Student: What is the target?

Tutor: A DJ-1/PfpI family protein from Streptomyces, possibly just one domain of it. The site combines helix and strand surfaces with nearby loops. All structures and outcomes here come from a computational model, so they are plausible but untested.

Student: The target sequence is: MNRPVPTHRIALLAFPGIRAFDVSVITEVWGVDRTDRGVPAFELRRVAAGPAPVPMRGGLALTPDRTLAWLPRAGLVLVPGLDEHTAPAPEPVLAALRRAHARGTAIAALCGGAFTLAQAGLLDGRR

The starting nanobody is: DVQLVESGGGLVQAGGSLGLSCAASGTFLLVIIRGWYRQAPGKQREMVATSVLFFPPEYADSAKGRFTISRDNAKNTVYLQMNSLKPEDTAVYYCNYLGLKASMSVDAYWGQGTQVTVSS

Modelled complex:
Amino acid sequence: MNRPVPTHRIALLAFPGIRAFDVSVITEVWGVDRTDRGVPAFELRRVAAGPAPVPMRGGLALTPDRTLAWLPRAGLVLVPGLDEHTAPAPEPVLAALRRAHARGTAIAALCGGAFTLAQAGLLDGRR
Amino acid sequence: DVQLVESGGGLVQAGGSLGLSCAASGTFLLVIIRGWYRQAPGKQREMVATSVLFFPPEYADSAKGRFTISRDNAKNTVYLQMNSLKPEDTAVYYCNYLGLKASMSVDAYWGQGTQVTVSS
């Protein structure tokens, strides 16, 4: 069995229909280097099924920097909220999520309400 | 602005225990990291324990099994329970928060430190 994933590696799971607002919040919280202030570094990676830009509303697109093969290295998987009624997530993404869940990887879903739960300090990787 | 205030330091005999606390005087929308660091005279500051949102707590090898980080969100406070203390645990202990404020800025905050002295 692979060891538990290293601490502070975070996957932003990217697929068509994810909300740009959620992506922006995740990037600001986890994706800005603040080690010059003495705090630990995070490693945030945008993880998608392939290298193509991931479309979002408003003409925005997210450029992935890792494929789903990287997901086992993450200690936390963040699933952004979806724009209402886009296509289902691609099957490779869903399969990767199932494997991460089976490994015991922390998975947190963001759907607007997830940010409120984070304010309360209550998110623990459950879906 | 946010201020962090550590308390609970003091003098204790080897084998004893101390509980440290660190209270934040401001408000955060979200606290991403709560941590304890220490600095002994002539040494670099080192991590002792950290609590990163959505991750298990992390401990320095020197602290594992003896120290426990915990928190009370209602009091905006982080704790460090230190058991089986050794003279080499003598240091100034600092708390650290990384938090998101209502202004949507994310900043790091450090306390002034509390002295822990472990006598033989």
């Amino acid at each position: 069995m692979n060891r538990p994933v290293p601490t502070h590696r975070i996957a932003l799971l990217a697929f068509p229909g994810i909300r740009a607002f959620d992506v922006s919040v995740i990037t600001e919280v986890w994706g800005v280097d603040r080690t010059d202030r003495g705090v630990p570094a995070f490693e945030l990676r945008r993880v998608a099924a392939g290298p193509a830009p991931v479309p979002m509303r408003g003409g925005l697109a997210l450029t992935p920097d890792r494929t789903l093969a990287w997901l086992p290295r993450a200690g936390l998987v963040l699933v952004p909220g979806l724009d209402e009624h886009t296509a289902p997530a691609p099957e490779p993404v869903l399969a990767a999520l199932r494997r991460a869940h089976a490994r015991g990887t922390a998975i947190a879903a963001l759907c607007g309400g997830a940010f409120t739960l984070a304010q309360a300090g209550l998110l623990d990787g459950r879906r | 602005d946010v201020q962090l205030v550590e308390s609970g330091g003091g003098l204790v005999q080897a084998g004893g225990s101390l509980g440290l606390s660190c209270a934040a005087s401001g408000t955060f929308l979200l606290v991403i990291i709560r941590g304890w660091y220490r600095q002994a005279p002539g040494k670099q500051r080192e991590m002792v324990a950290t609590s990163v949102l959505f991750f298990p707590p992390e401990y320095a090898d020197s602290a594992k099994g003896r120290f426990t980080i915990s928190r009370d969100n209602a009091k905006n406070t982080v704790y460090l329970q230190m058991n089986s203390l050794k003279p080499e645990d003598t240091a100034v202990y600092y708390c650290n928060y990384l938090g998101l404020k209502a202004s949507m800025s994310v900043d790091a905050y450090w306390g002034q430190g509390t002295q822990v002295t472990v006598s033989s």

Numbering runs sequentially along each chain, with no antibody scheme. The first candidate carries I33A in CDR1 and E58D in CDR2. Is predicted binding up, down or flat?

Tutor: The starting nanobody has no reliable placement, so neither old residue has known contacts. The prediction is up, and this becomes the working design. A33 grazes target P40, while D58 rests against target P6 and hydrogen-bonds to target H8. Shorter side chains may let the loops settle closer, though either mutation could be responsible.

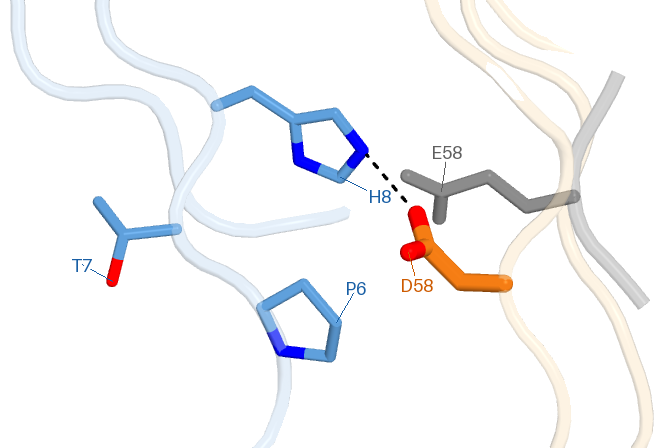
E58D beside target P6, T7 and H8, with the old side chain gray, the new one orange and target residues blue. The close-ups each come from a single predicted structure, whose polar contacts are dashed; the text counts only contacts that most of the models share.

Student: K101F and S105T change CDR3 residues that make no lasting target contact. Predicted gain, loss or no change?

Tutor: Essentially no change, so the working design stays. Neither new residue engages the target, which probably explains it.

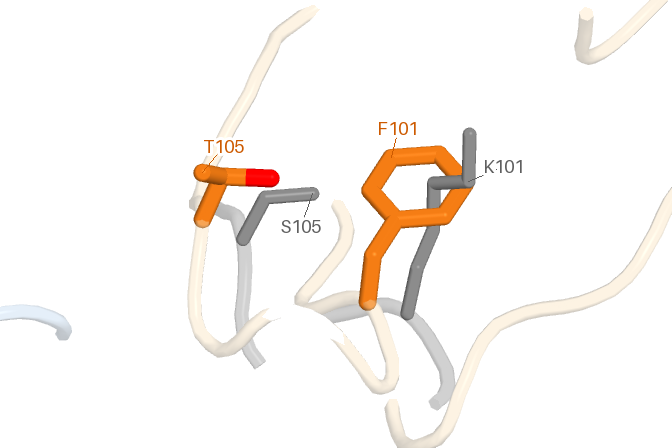
K101F and S105T, with no target residue near enough to draw.

Student: Next are V31I, L98F and K101F. Only L98, in CDR3, touches the target, at V39 and F42. Would the model call this an upgrade or a downgrade?

Tutor: An upgrade, and all three carry forward. F98 keeps those contacts and also reaches target V29 and R34, while I31 and F101 stay uninvolved. A33 sits more firmly on target P40, though I32 loses target F42 and V52 loses target W30. The broader ring plausibly covers this largely hydrophobic patch better, but it isn't tested alone.

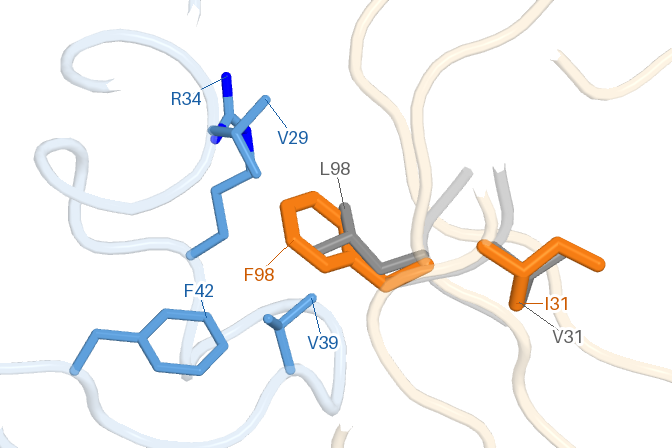
L98F and V31I, shown with target V29, R34, V39 and F42.

Student: What about F54Y, F98Y and A102P? F54, in CDR2, lies against target L76 and A108, F98 covers the patch you just described, and A102 has no steady partner. Up, down or flat?

Tutor: Predicted binding goes up, and this is the new working design. Y98 hydrogen-bonds to target R34 and the backbone of target V29, with its ring against target R34, V39 and F42. Y54 keeps the same neighbors, and P102 makes no steady contact. Tyrosine seems suited to a hydrophobic patch with a polar rim, although the credit belongs to the set.

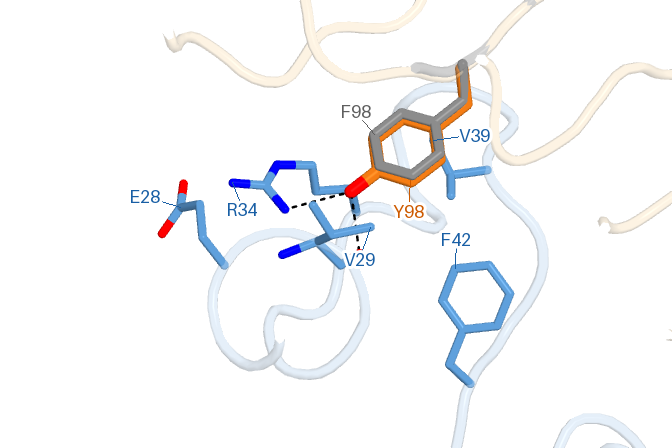
F98Y near target E28, V29, R34, V39 and F42, with the old binder laid onto the new pose.

Student: Now Y54F and V106P. Y54 touches target L76 and A108, and the binder's V106, in CDR3, touches target E28, V29 and R34. Gain, loss or no change?

Tutor: No real change is predicted, so neither is kept. F54 adds target A106, and P106 keeps valine's partners. M104 meets target F21, and the backbone of binder A108 hydrogen-bonds to target R37. These additions bring no clear benefit, perhaps because both swaps preserve roughly the same surface.

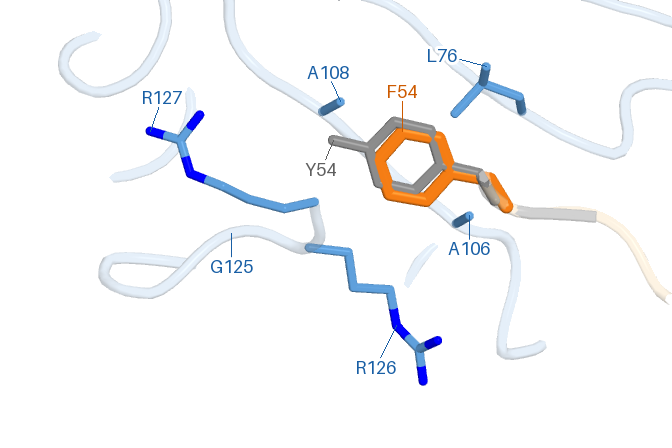
Y54F with target L76, A106 and A108.

Student: Consider L30T, I32W and Y98T. L30 has no stable contact, I32 leans on target V29 and W30, and Y98 has its ring contacts and hydrogen bonds. Upgrade or downgrade?

Tutor: A large predicted downgrade, and we discard it. The model can no longer place the binder with confidence. Threonine probably cannot span tyrosine's patch, and tryptophan may crowd the target's helix, but the effects can't be separated.

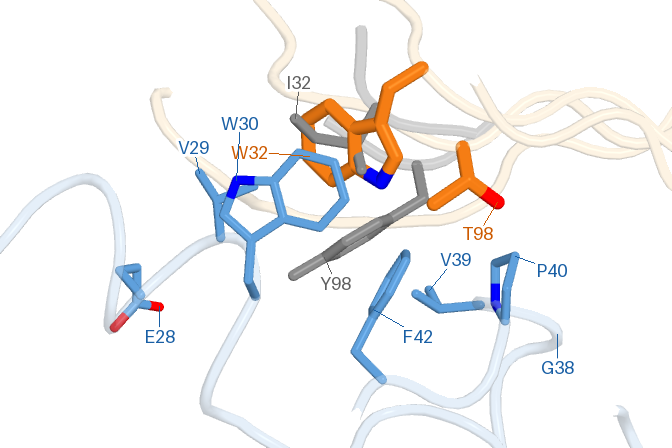
Y98T and I32W among target V29, W30, V39 and F42.

Student: L29Q and A33I are both in CDR1, where L29 touches target A118 and A33 touches target P40. Which way does predicted binding move?

Tutor: Sharply down, so the working design stands. Q29 has no steady contact. I33 touches target P40 and F42, and M104 meets target F21, but T50 and V52 lose target P40, and N96 loses its hydrogen bond to the backbone of target R37. Isoleucine may wedge its neighbors away, which fits the uncertain placement of the starting design, also with I33. Losing leucine could matter too.

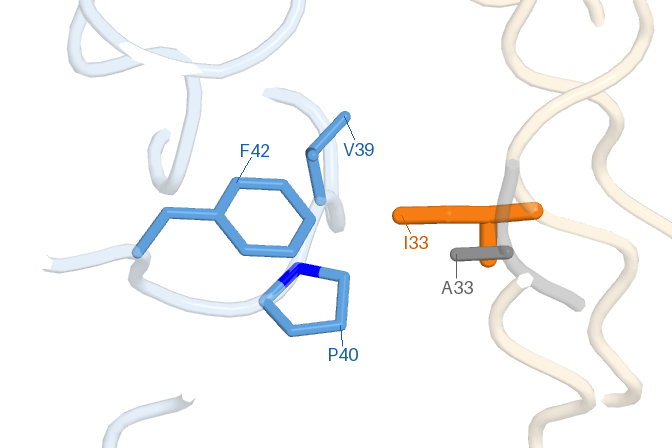
A33I beside target V39, P40 and F42.

Student: Y98N and V106Q alter the residues that share target V29 and R34, where Y98 hydrogen-bonds and V106 packs. Gain, loss or no change?

Tutor: A large predicted loss, and neither stays. The binder shifts, and N98 touches only target V39. Q106 hydrogen-bonds to target R34 and the backbone of target V29, and I32 gains target F42. However, Y37 loses target G38, T50 loses target P40, and N96 loses its bond to target R37. New hydrogen bonds apparently cannot replace the ring's coverage.

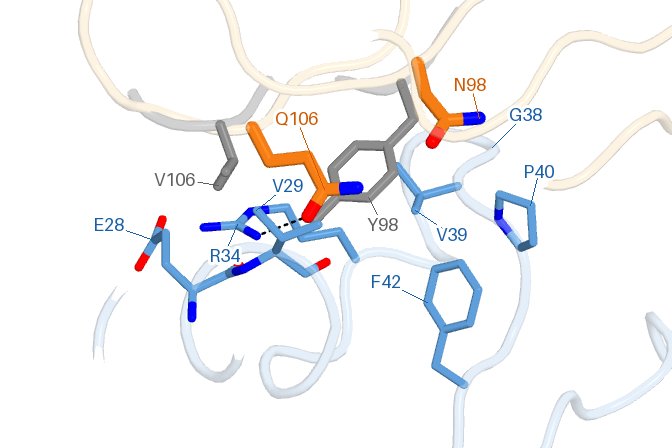
V106Q and Y98N near target V29, R34, V39 and F42.

Student: Take V52S, N96F and V106K. V52 nestles against target H8, P40 and F42. N96 bonds to the backbone of target R37 and touches target G38. V106 meets target E28, V29 and R34. Upgrade or downgrade?

Tutor: A steep downgrade in the prediction, with no trustworthy placement, so we drop it. Serine offers less hydrophobic surface, phenylalanine cannot make asparagine's hydrogen bond, and lysine brings positive charge near target R34. Any of these could contribute.

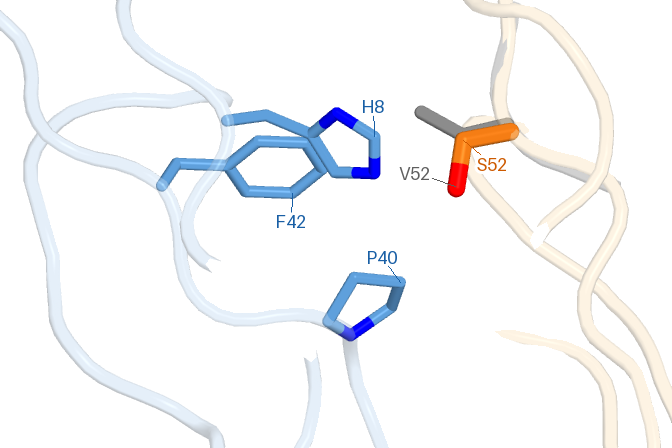
V52S with target H8, P40 and F42.

Student: And F55I with M104I? F55, in CDR2, lies across target H8, I10, G75 and L76, while M104 only brushes target F21 and F115. Up, down or flat?

Tutor: Far down by the model, which finds no dependable binding position. The working design is unchanged. Isoleucine is hydrophobic too, but its branched shape may match neither the flat ring nor methionine's flexible reach.

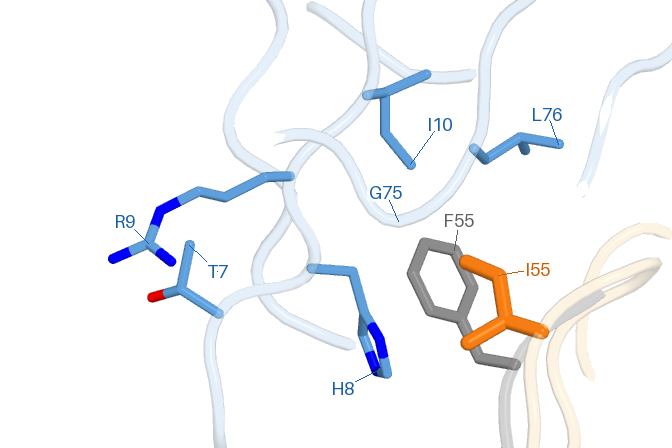
F55I against target H8, I10, G75 and L76.

Student: Another candidate pairs Y54F with G99V. Y54 touches target L76 and A108, and G99, in CDR3, has no lasting contact. Gain, loss or no change?

Tutor: A predicted gain, and both enter the working design. F54 now also reaches target L117, L30 meets target F115, and M104 meets target V25 and G113. V99 itself has no steady partner. Since Y54F made little difference alongside V106P, valine may help by restraining CDR3, but that is only an inference.

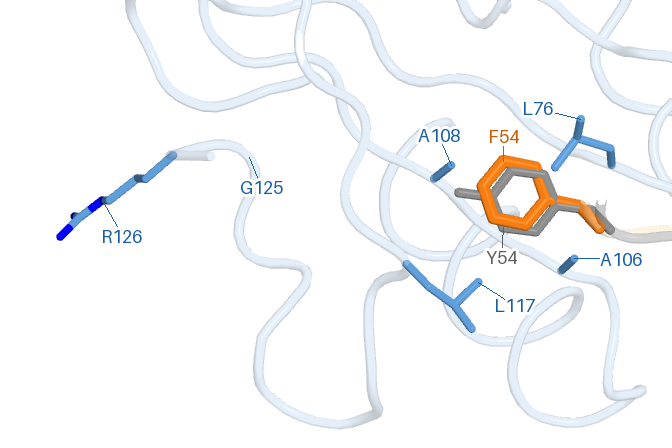
Y54F near target L76, A106, A108 and L117.

Student: Then T50I, V52T and N96I. T50 touches target P40, V52 touches target H8, P40 and F42, and N96 has its bond to the backbone of target R37. Upgrade or downgrade?

Tutor: A major predicted downgrade, so none is kept. I50 only skims target P40, T52 retains just target F42, and I96 touches target G38 without the hydrogen bond. L30 loses target F115, F54 loses target L117, and Y98 no longer packs against target V29. Rearranging the polar and nonpolar groups along this target loop seems to loosen the wider interface.

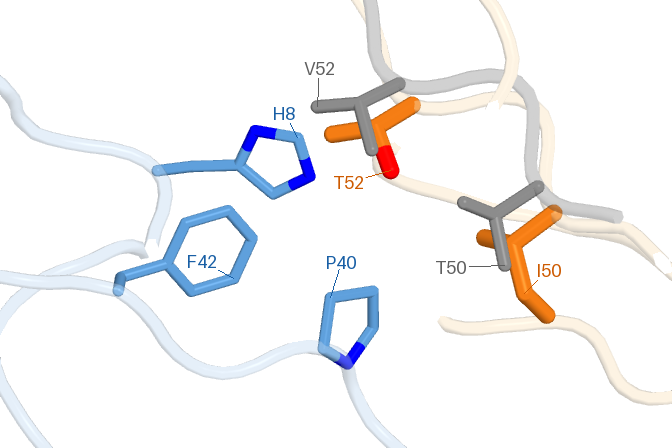
V52T and T50I beside target H8, P40 and F42.

Student: How about I32F, V106I and A108Q? I32 touches target V29 and W30, V106 touches target V29 and R34, and the binder's A108 grazes target R37 and V39. Up, down or flat?

Tutor: Predicted binding falls a long way, and we set it aside. No convincing complex emerges. Each mutation adds bulk, so crowding is a reasonable guess, though no single position can be blamed.

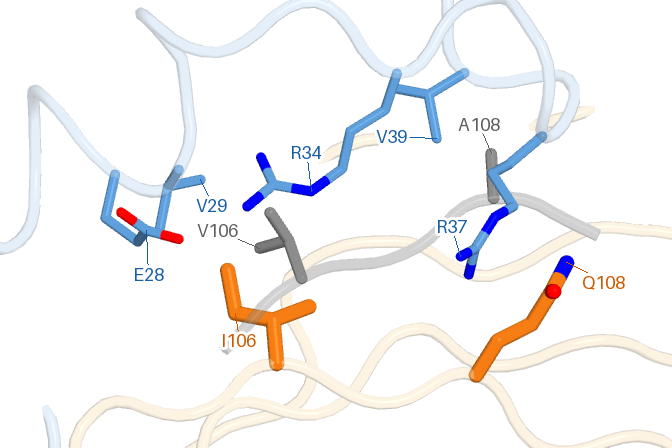
V106I and A108Q near target V29, R34, R37 and V39.

Student: Now V52K, D58R and A108Q. V52 and D58 both contact target H8, D58 through a hydrogen bond, and binder A108 lightly touches target R37 and V39. Gain, loss or no change?

Tutor: A heavy predicted loss, with the placement again uncertain, so these go too. Lysine would put a charge against target P40 and F42, and the long, positive arginine is unlikely to reproduce aspartate's bond. Glutamine's share is unclear.

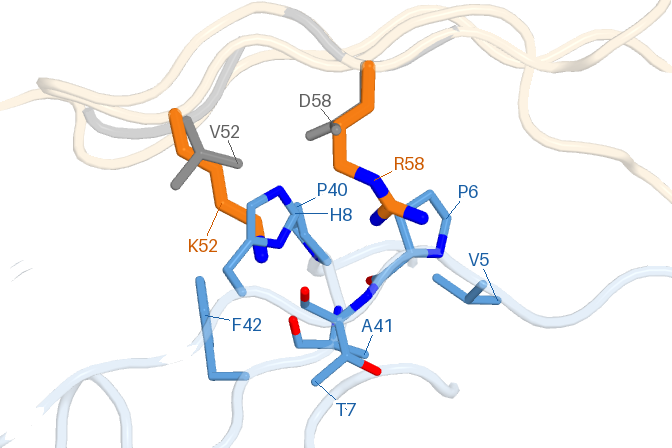
V52K and D58R near target P6, H8, P40 and F42, with the variant laid onto the earlier design's pose.

Student: F54I and F55V change adjacent rings. F54 covers target L76, A108 and L117, and F55 covers target H8, I10, G75 and L76. Upgrade or downgrade?

Tutor: A large downgrade is predicted, and the working design holds. The model cannot settle on an arrangement. Smaller, branched side chains probably leave much of this hydrophobic strand surface uncovered.

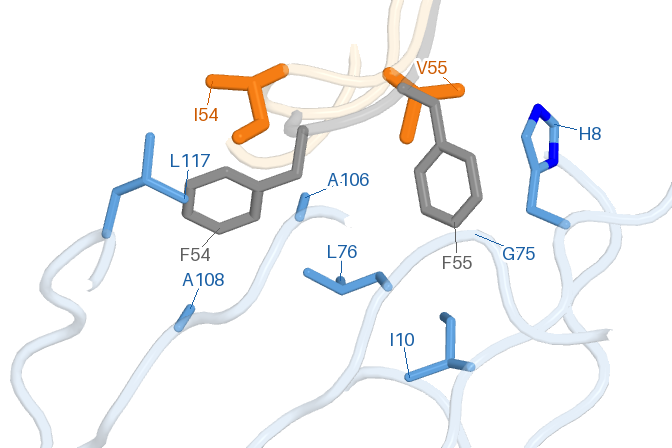
F54I and F55V near target H8, I10, L76, A108 and L117, with the variant laid onto the earlier design's pose.

Student: What of F55Y, Y98L and V106I? F55 lies on that strand surface, Y98 packs and hydrogen-bonds around target V29 and R34, and V106 touches the same pair. Up, down or flat?

Tutor: Steeply down in the prediction, without a reliable placement, so it isn't adopted. Leucine gives up tyrosine's ring and hydrogen bonds. Yet an earlier design with L98 is placed confidently, so the added hydroxyl at 55 or bulk at 106 may also matter.

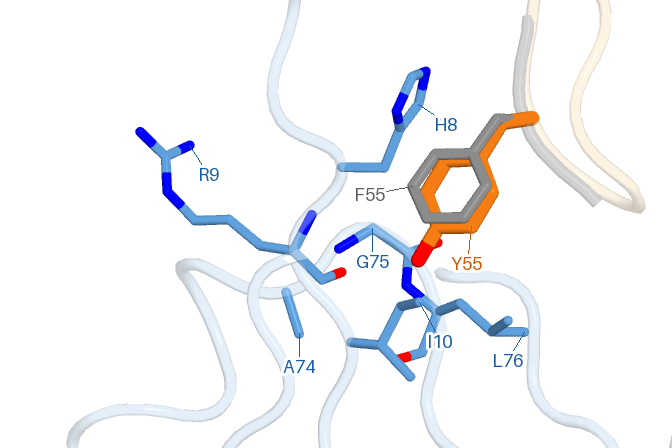
F55Y near target H8, I10, G75 and L76, with the variant laid onto the earlier design's pose.

Student: Which design is best overall?

Tutor: The working design formed by adding Y54F and G99V. Relative to the start it carries V31I, I33A, E58D, L98Y, G99V, K101F and A102P, and it is predicted to bind far better, with a confidently modelled interface.

Its sequence is: DVQLVESGGGLVQAGGSLGLSCAASGTFLLIIARGWYRQAPGKQREMVATSVLFFPPDYADSAKGRFTISRDNAKNTVYLQMNSLKPEDTAVYYCNYYVLFPSMSVDAYWGQGTQVTVSS

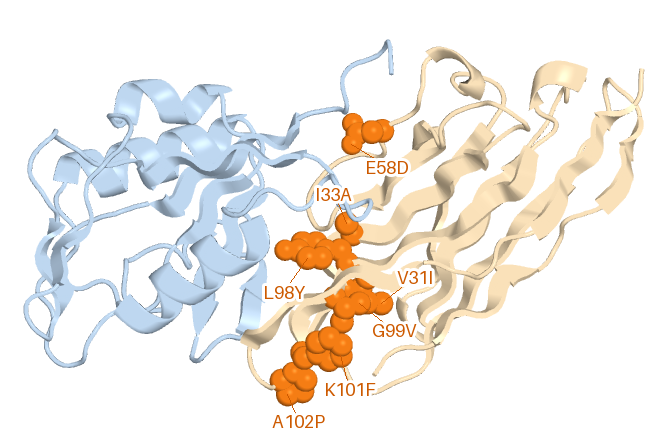
The final complex, with the target pale blue, the binder pale orange and side chains that differ from the start as orange spheres.

Student: So what does this target want from a binder?

Tutor: The predictions favor aromatic rings on its hydrophobic patches: phenylalanine or tyrosine at binder position 54 and phenylalanine at 55 around target L76, and tyrosine at 98, covering target V39 and F42 while bonding to target V29 and R34. They favor compact side chains around target P40, namely A33, T50 and V52. I32 and V106 provide modest hydrophobic bulk against target V29, while L30 and M104 add further nonpolar contact.

Polar anchors complete the modelled interface. D58 bonds to target H8, and N96 and framework Y37 bond to the backbone of target R37 and G38 respectively. Framework W110 rests against that same loop, and D61 and D107 form salt bridges with target R3 and R37.

Because mutations come in groups, each individual preference is tentative. Still, the predictions argue against removing the rings, enlarging 32 or 33, making 52 polar, giving up the hydrogen bond at 96, or adding positive charge at 52, 58 or 106.